A minibinder for the LtfC/p132/Gp6 beta-sandwich domain

The surface this binder covers is an exposed strand edge, flanked by hydrophobic side chains and arginines, on the LtfC/p132/Gp6 beta-sandwich domain-containing protein from Nymbaxtervirinae. The 77-residue minibinder lays its first strand along that edge. All structures and binding outcomes here come from computation, not experiment.

Target sequence: MMNTSRSWNPEIPWRGLTIYKGQDIDIAFRLRLAQRDDDGRIIARVLWTPPDGTTAYFEAYGKGHAPIQIPCNLDGSQVSTHIERTVLDTIDNGDEFWLWIKTPDTTNGNPKPMTRGPVTRVDPPSA

Starting binder: HIMIELIQYSTEPDGIRVITVIVPLDEYEKDWVPTTIIVPAGEDKTYIGTEIVNGKTYRVIIEAKKGEIPEVEVVRL

Structure prediction before any mutation:
């Protein structure tokens, strides 16, 4: 019997966040739970609303800068943020973004990573 | 596990909207359905398309209304 990994595979970039120099962006994440049949097959994907008091934030991690944390708006099952280009231009190609929520199940909140991926930064050609 | 759809969008100064959606197919699968659409300035748009991922066919529906976060539905055919 072969053990399978129980963790997210961080080396495989799923189609991550693409940002362009000089533009603002809007990002939304929609949260869903899988409904499964007796065989474990997904039969529906239903919207999931975190507990009241949950907050959300976007972070970008990279060499050469401190983590860039941007608070998000959480409305029901949607997490969204607008990122101004003055902040966005400080995120480097090859950085990782992480989406966090913080649930209120402890005194200081319980941070939970929700998703992550590579950042691809596209700059126009230099003159 | 919570499944996360990513919707990235921007509005160009002339009002053109670029919308990219990425929908994971299973929290244990590494497959997803990516679709990018361009919405002309001043318009709402309904996009209906087909994507083939790992030998499986999906219908992708994107509703882009002005002033709203785009709505996305992905259905396996």
């Amino acid at each position: 019997m072969m053990n399978t990994s129980r963790s997210w595979n961080p080396e495989i970039p799923w189609r991550g966040l693409t940002i362009y120099k000089g533009q603002d962006i809007d990002i939304a994440f929609r949260l869903r739970l899988a409904q499964r049949d007796d065989d474990g097959r997904i039969i529906a994907r239903v919207l999931w609303t975190p507990p009241d008091g949950t907050t959300a934030y976007f972070e970008a991690y990279g060499k050469g800068h401190a983590p860039i944390q941007i608070p998000c708006n959480l409305d029901g099952s949607q997490v969204s943020t607008h990122i101004e280009r003055t902040v966005l231009d400080t995120i480097d190609n090859g950085d990782e973004f992480w989406l966090w929520i913080k649930t209120p199940d402890t005194t200081n909140g319980n941070p939970k990573p929700m998703t992550r991926g590579p950042v691809t930064r596209v700059d126009p050609p230099s003159a | 596990h919570i499944m996360i759809e990513l919707i990235q969008y921007s509005t160009e100064p002339d009002g053109i909207r670029v919308i990219t959606v990425i929908v994971p197919l299973d929290e244990y699968e590494k497959d997803w359905v990516p679709t990018t659409i361009i919405v002309p300035a001043g318009e709402d748009k309904t996009y209906i398309g087909t994507e083939i991922v790992n030998g499986k066919t999906y219908r992708v529906i994107i509703e882009a209304k002005k002033g709203e976060i785009p709505e996305v539905e992905v259905v396996r055919l």

At the start, binder Met3, Glu5, Ile7 and Tyr9 form backbone hydrogen bonds with target Arg32, Arg30, Ala28 and Asp26, respectively. Each design in this ranked series is built on the current lead and compared with it, beginning with the starting binder.

The I7N variant is predicted to lose much of its affinity for the target. Binder Ile7, in the first strand, pairs with the backbone of target Ala28, but the variant cannot be placed reliably. Asparagine is a poorer strand former than isoleucine, which may undermine the pairing.

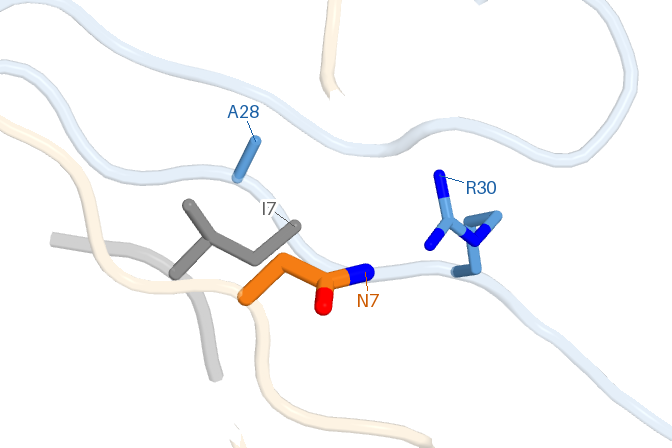
I7N near target Ala28 and Arg30, with the old side chain gray, the new one orange and target residues blue. Throughout, dashed lines are the polar contacts of just the one model drawn; the discussion ignores those that don't recur across predictions.

With D26S, the binder's modelled hold on the target loosens. Binder Asp26, in a loop, forms a salt bridge with target Arg36 and rests against Ile42. Serine lacks the charge for that bridge, a plausible cost, although the variant's position is too uncertain to confirm it.

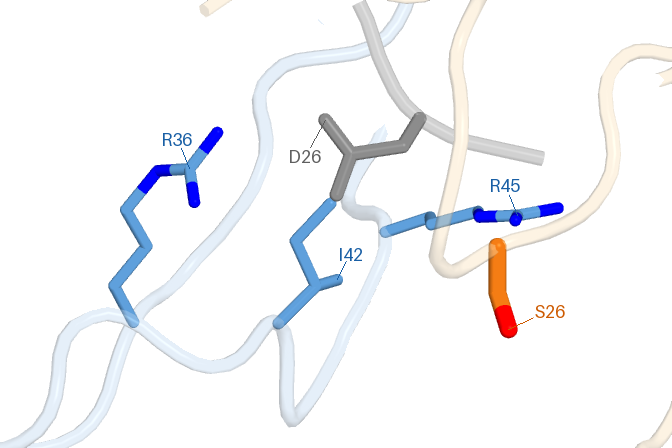
D26S laid onto the earlier design's pose, with target Arg36, Ile42 and Arg45.

With E71L, predicted binding holds about steady. Binder Glu71, in the sixth strand, forms a salt bridge with target Arg30, which leucine only grazes. A new bridge between binder Glu73 and target Arg32 may compensate. The starting binder remains the current lead.

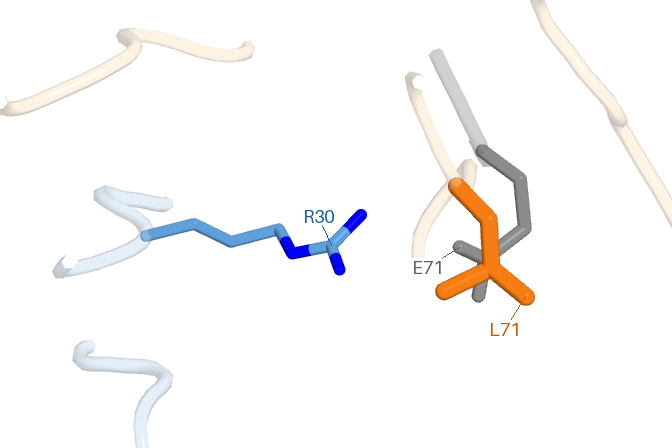
E71L beside target Arg30.

If L6R is made, binding to the target is likely to be better. Binder Leu6, in the first strand, lies against target Trp14 and Phe29. Arginine keeps the Phe29 contact, reaches target Arg15 and Ile27, and donates a hydrogen bond to the backbone of Gly16. Its long hydrocarbon stem and polar tip appear to outweigh the like charge of nearby Arg15. This design becomes the current lead.

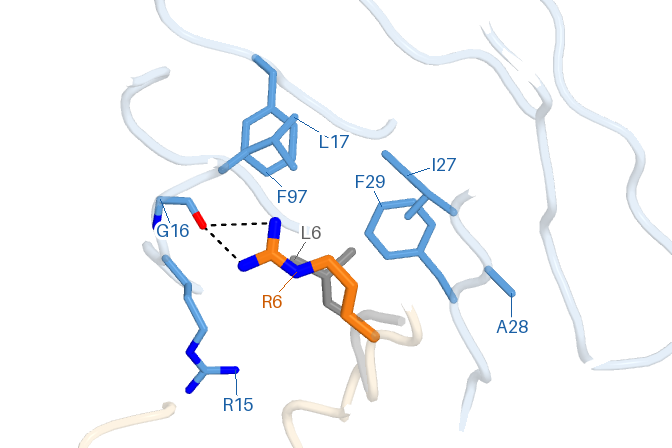
L6R among target Arg15, Gly16, Ile27 and Phe29.

The M3E/W32Y variant is expected to lose a great deal of affinity. Binder Met3 nestles among target Arg32, Ala34, Ile42 and Arg45, while binder Trp32, in the third strand, leans on target Arg15. No dependable complex emerges for the variant. Glutamate may be a poor substitute for methionine's nonpolar packing, but the mutations cannot be judged separately.

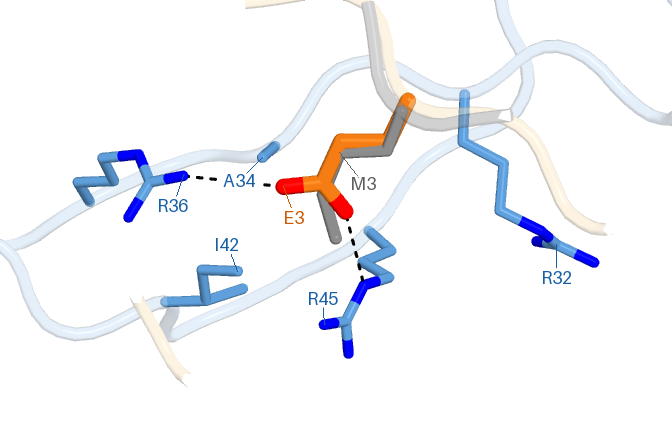
M3E with target Arg32, Ala34, Ile42 and Arg45.

With E5D/I69Y, the computed hold on the target loosens. Binder Glu5 forms salt bridges with target Arg30 and Arg32; the shorter aspartate keeps the backbone pairing but bridges Arg32 and Arg45. In a binder loop, Tyr69 retains isoleucine's contacts with target Ala28 and Gln78 and adds Ser80. Either the reduced reach or the added bulk could be responsible.

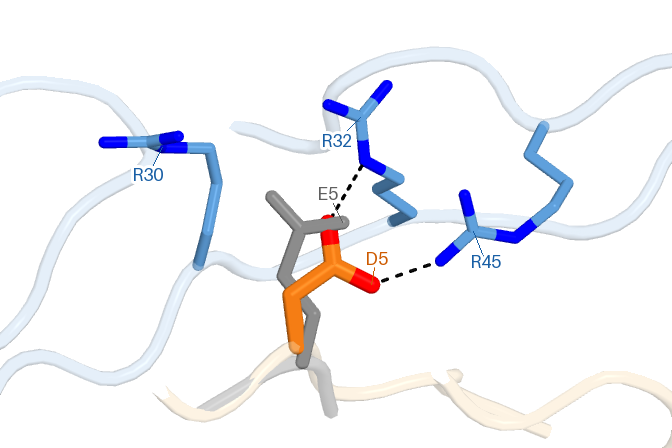
E5D with target Arg30, Arg32 and Arg45.

With R6W, predicted binding weakens. Tryptophan spreads across target Trp14, Ile27, Phe29, Phe58 and Thr115, but gives up arginine's contact with Arg15 and its hydrogen bond to Gly16. Broader hydrophobic contact apparently does not repay that loss, and Arg6 stays in the binder.

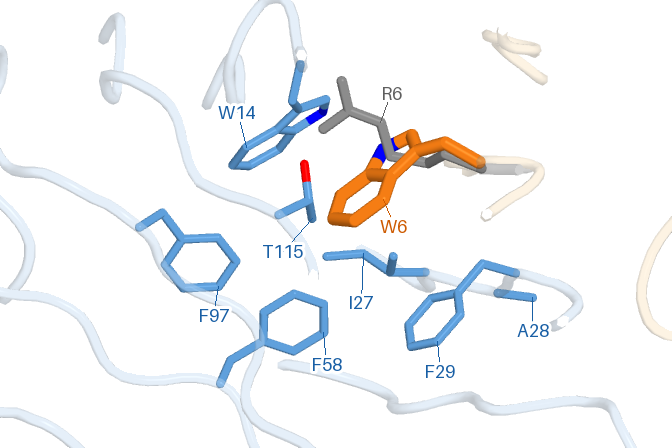
R6W among target Trp14, Ile27, Phe29, Phe58 and Thr115.

If L25Y/I69Y is made, binding is expected to be far poorer. Both positions lie in binder loops: the Leu25 backbone hydrogen-bonds to target Arg45, and Ile69 touches target Ala28 and Gln78. The variant finds no convincing placement, so its contacts offer no explanation. I69Y has now appeared in two weaker designs, though never alone.

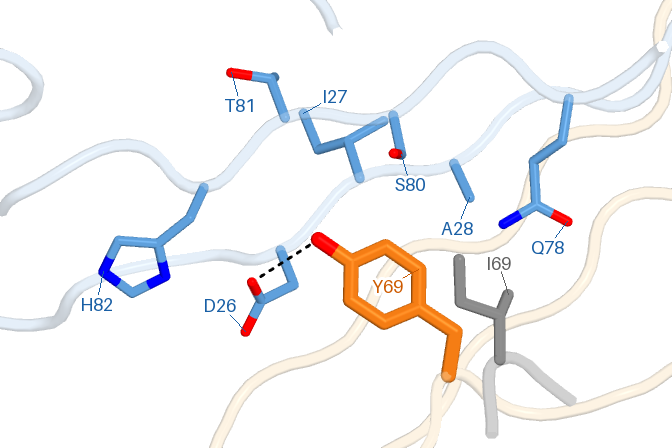
I69Y near target Ala28, Gln78 and Ser80.

The Y9V/W32Y variant is predicted to gain affinity. Binder Val9 sheds tyrosine's packing against target Asp26, Ile27 and Ala28 but keeps the backbone bond, while binder Tyr32 takes over tryptophan's contact with target Arg15. Further along, binder Ser10 now meets target Tyr20, and binder Thr11 pairs with the backbone of target Asp24. A compact, strand-favoring valine may let the pairing extend, though neither mutation is isolated. Both are carried into the new lead.

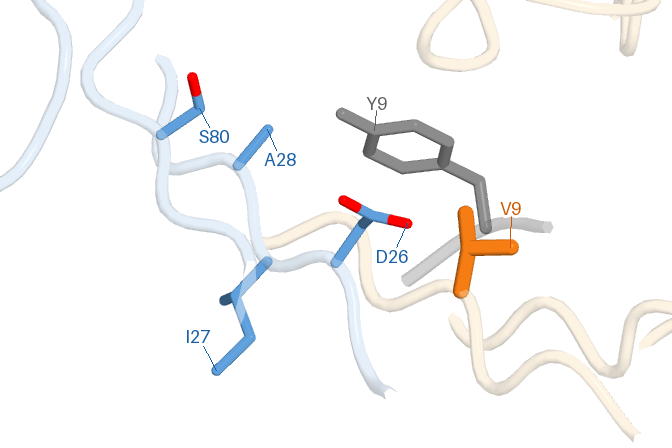
Y9V beside target Asp26, Ile27 and Ala28.

With V9H/P24E, the modelled hold loosens sharply. Binder His9 keeps the backbone bond to target Asp26 and also presses against that residue. Binder Glu24, in the second strand, only brushes target Arg45, as proline did. The recently gained contacts of binder Ser10 and Thr11 disappear, suggesting that shorter strand pairing costs more than the contacts added elsewhere return.

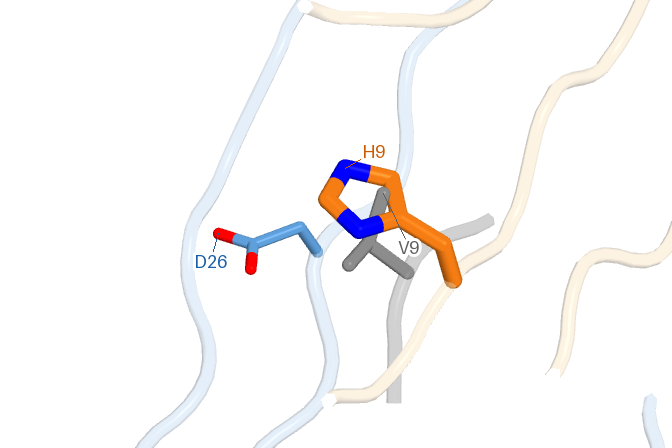
V9H beside target Asp26.

With M3R, computed binding weakens. Arginine preserves the backbone pairing with target Arg32 but trades methionine's packing against Ala34 and Arg45 for contact with target Glu11. It also brings a positive charge close to target Arg36. Repulsion and lost packing probably outweigh new contacts made by binder His1 and Ile2.

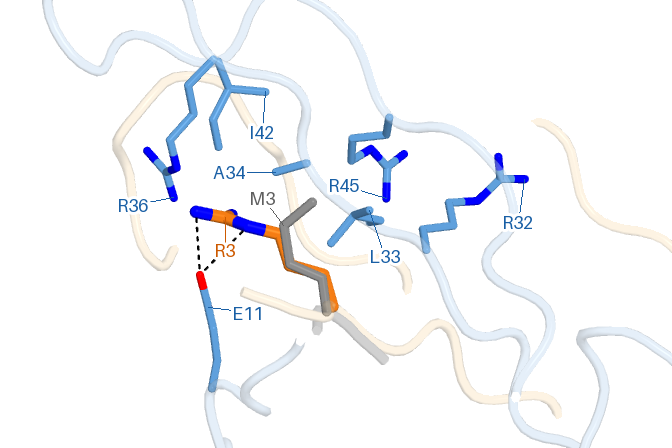
M3R with target Glu11, Arg32, Ala34, Arg36 and Arg45.

If E5V/S10F is made, binding is likely to be poorer. Binder Val5 still pairs with target Arg30 but cannot form glutamate's salt bridge with Arg32. Binder Phe10 reaches beyond serine's partner, target Tyr20, to Asp24 and Ile25. Meanwhile, binder Gln8 and Thr11 lose their hydrogen bonds to the target backbone, so the extra packing seems a poor exchange for the polar contacts.

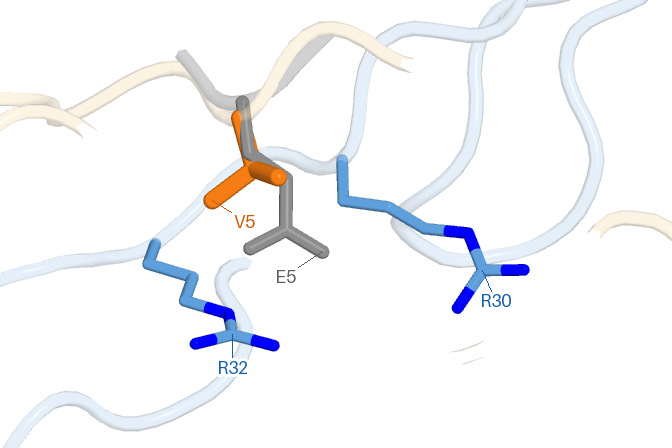
E5V with target Arg30 and Arg32.

The V9Y/V72D variant is predicted to suffer a large loss of affinity. Binder Val9 pairs with target Asp26, while binder Val72, in the sixth strand, hardly reaches target Arg30. The variant has no trustworthy bound arrangement. Restoring tyrosine may undo the longer pairing, and aspartate may unsettle the binder's own sheet.

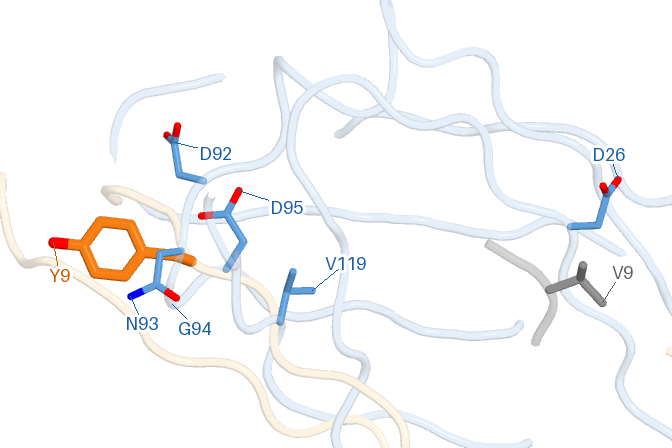
V9Y laid onto the earlier design's pose, with target Asp26, Asp92, Asn93 and Asp95.

With D26A, the modelled hold is essentially unchanged. In the current lead, binder Asp26 merely skims target Ile42, and alanine likewise skims Ile42 and Arg45. The salt bridge with target Arg36, present when serine was tried, is already absent, which may explain why the charge is now dispensable. The mutation is not kept.

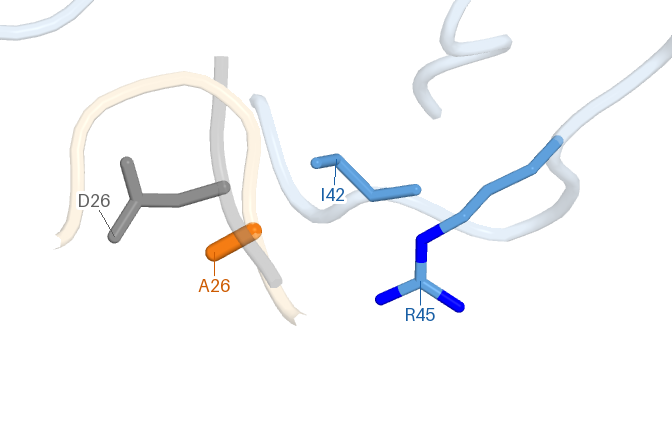
D26A near target Ile42 and Arg45.

With R6V/L25Q, predicted binding stays about level. Binder Val6 still touches target Ile27 and Phe29 but loses arginine's contact with Phe97 and its hydrogen bonds to the Arg15 and Gly16 backbone. Binder Gln25 keeps leucine's backbone bond to target Arg45 and adds one from its side chain. A loss and a gain may be cancelling, and the current lead stands.

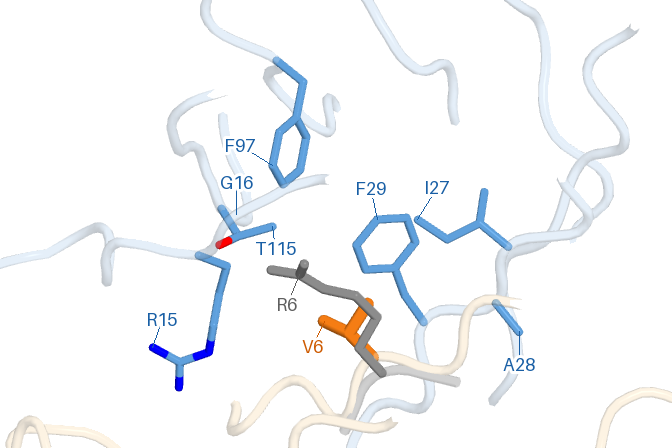
R6V among target Arg15, Gly16, Ile27, Phe29 and Phe97.

If I4V/I7N is made, binding is expected to be poorer. Binder Val4 touches target Phe29, Leu31, Met114 and Thr115, just as isoleucine does, and binder Asn7 keeps the pairing with target Ala28. These contacts do not explain the decline, though the earlier result for I7N alone makes asparagine a suspect.

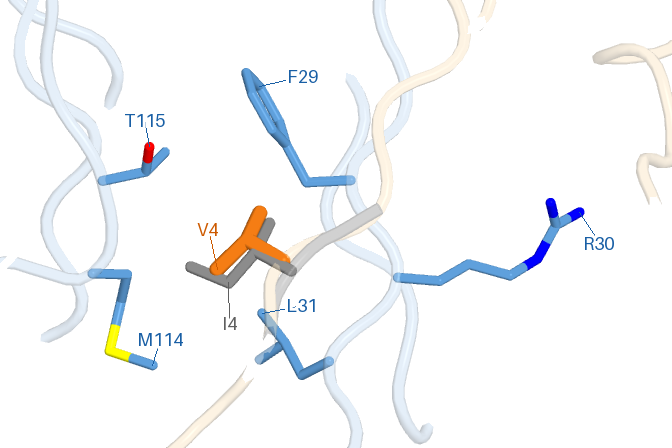
I4V against target Phe29, Leu31, Met114 and Thr115.

The V18T/E29H variant is predicted to gain affinity. In the binder's second strand, Val18 has no steady target contact, and threonine only just reaches target Tyr20. In a binder loop, His29 keeps glutamate's contact with target Pro13 but loses its salt bridge and backbone hydrogen bond to Arg15. Binder Met3 gains packing against target Arg32, while binder Ile2 leaves target Met114. These shifts do not clearly account for the gain. Both mutations pass into the new lead.

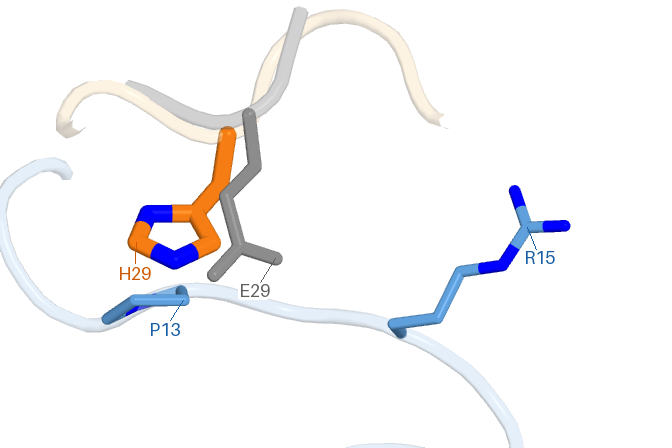
E29H with target Pro13 and Arg15.

With M3Q/E27W, the computed hold loosens. Binder Gln3 hydrogen-bonds to target Arg45 but lacks methionine's packing against Arg32, Leu33 and Ala34. In a binder loop, Trp27 covers target Leu33, Ala34 and Ile42 at the expense of glutamate's salt bridge with Arg36. Binder Leu25 also loses its bond to target Arg45. Any of these losses could contribute.

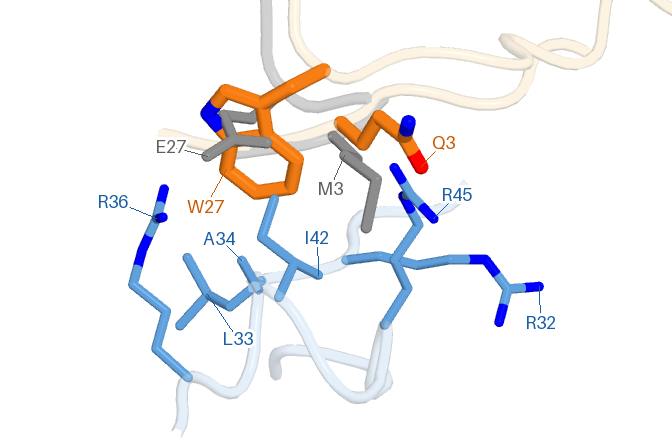
M3Q/E27W with target Arg32, Leu33, Ala34, Arg36, Ile42 and Arg45.

With R6F/E27L, predicted binding weakens greatly. Binder Phe6 stays against target Ile27 and Phe29 but loses Phe97 and the hydrogen bonds to Arg15 and Gly16. Binder Leu27 touches target Arg36 and Ile42 without the salt bridge. Removing polar anchors at two sites together is a plausible cause.

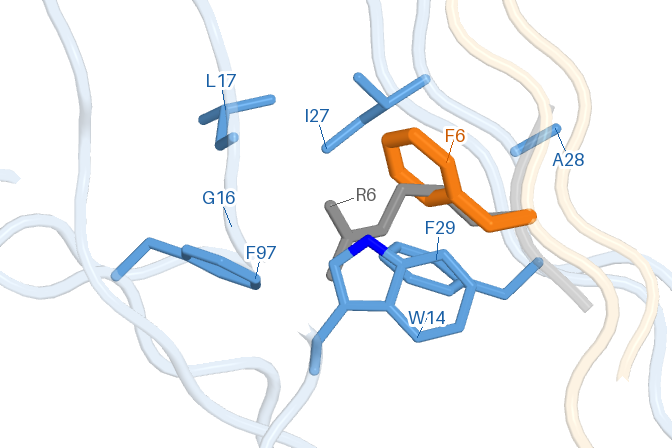
R6F among target Gly16, Ile27, Phe29 and Phe97.

The best design overall carries L6R/Y9V/V18T/E29H/W32Y. It is predicted to bind far better than the start, and its interface is modelled with confidence.

Final binder: HIMIERIQVSTEPDGIRTITVIVPLDEYHKDYVPTTIIVPAGEDKTYIGTEIVNGKTYRVIIEAKKGEIPEVEVVRL

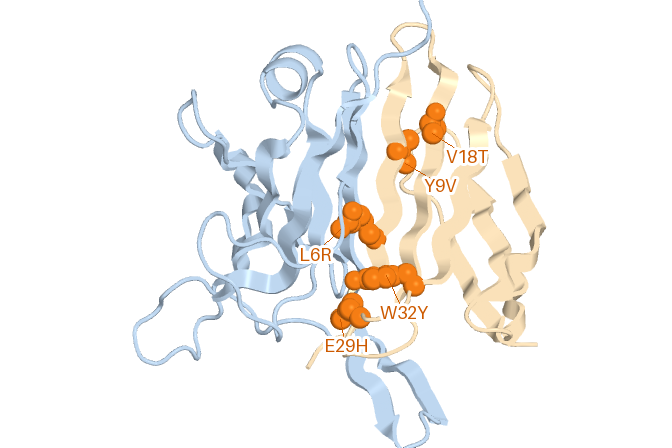
The final complex, with the target pale blue, the binder pale orange and side chains that differ from the start as orange spheres.

Against this target, the predictions favor a binder strand paired along the whole edge from target Arg32 to Asp24, through binder positions 3, 5, 7, 9 and 11. The preferred side chains are a flexible, nonpolar methionine at 3, a glutamate that reaches the target's arginines at 5, and beta-branched residues at 7 and 9. Binder Ile2 and Ile4 supply hydrophobic packing around target Leu31. At position 6, arginine fares best, probably because it combines packing with hydrogen bonds to the target backbone, although valine is tolerated alongside binder Gln25. Around the strand, the backbone of binder Leu25 and the side chains of Glu27 and Tyr32 engage target Arg45, Arg36 and Arg15, respectively.

The predictions disfavor arginine at binder position 3, tryptophan at 6 and asparagine at 7, each tested alone, as well as serine at 26 while the aspartate there bridges target Arg36. Paired mutations argue less directly against other polar residues at 3, rings at 9, 10, 25 or 69, and replacing the glutamates at 5 and 27. Overall, they favor preserving strand pairing and well-placed polar contacts over adding hydrophobic bulk.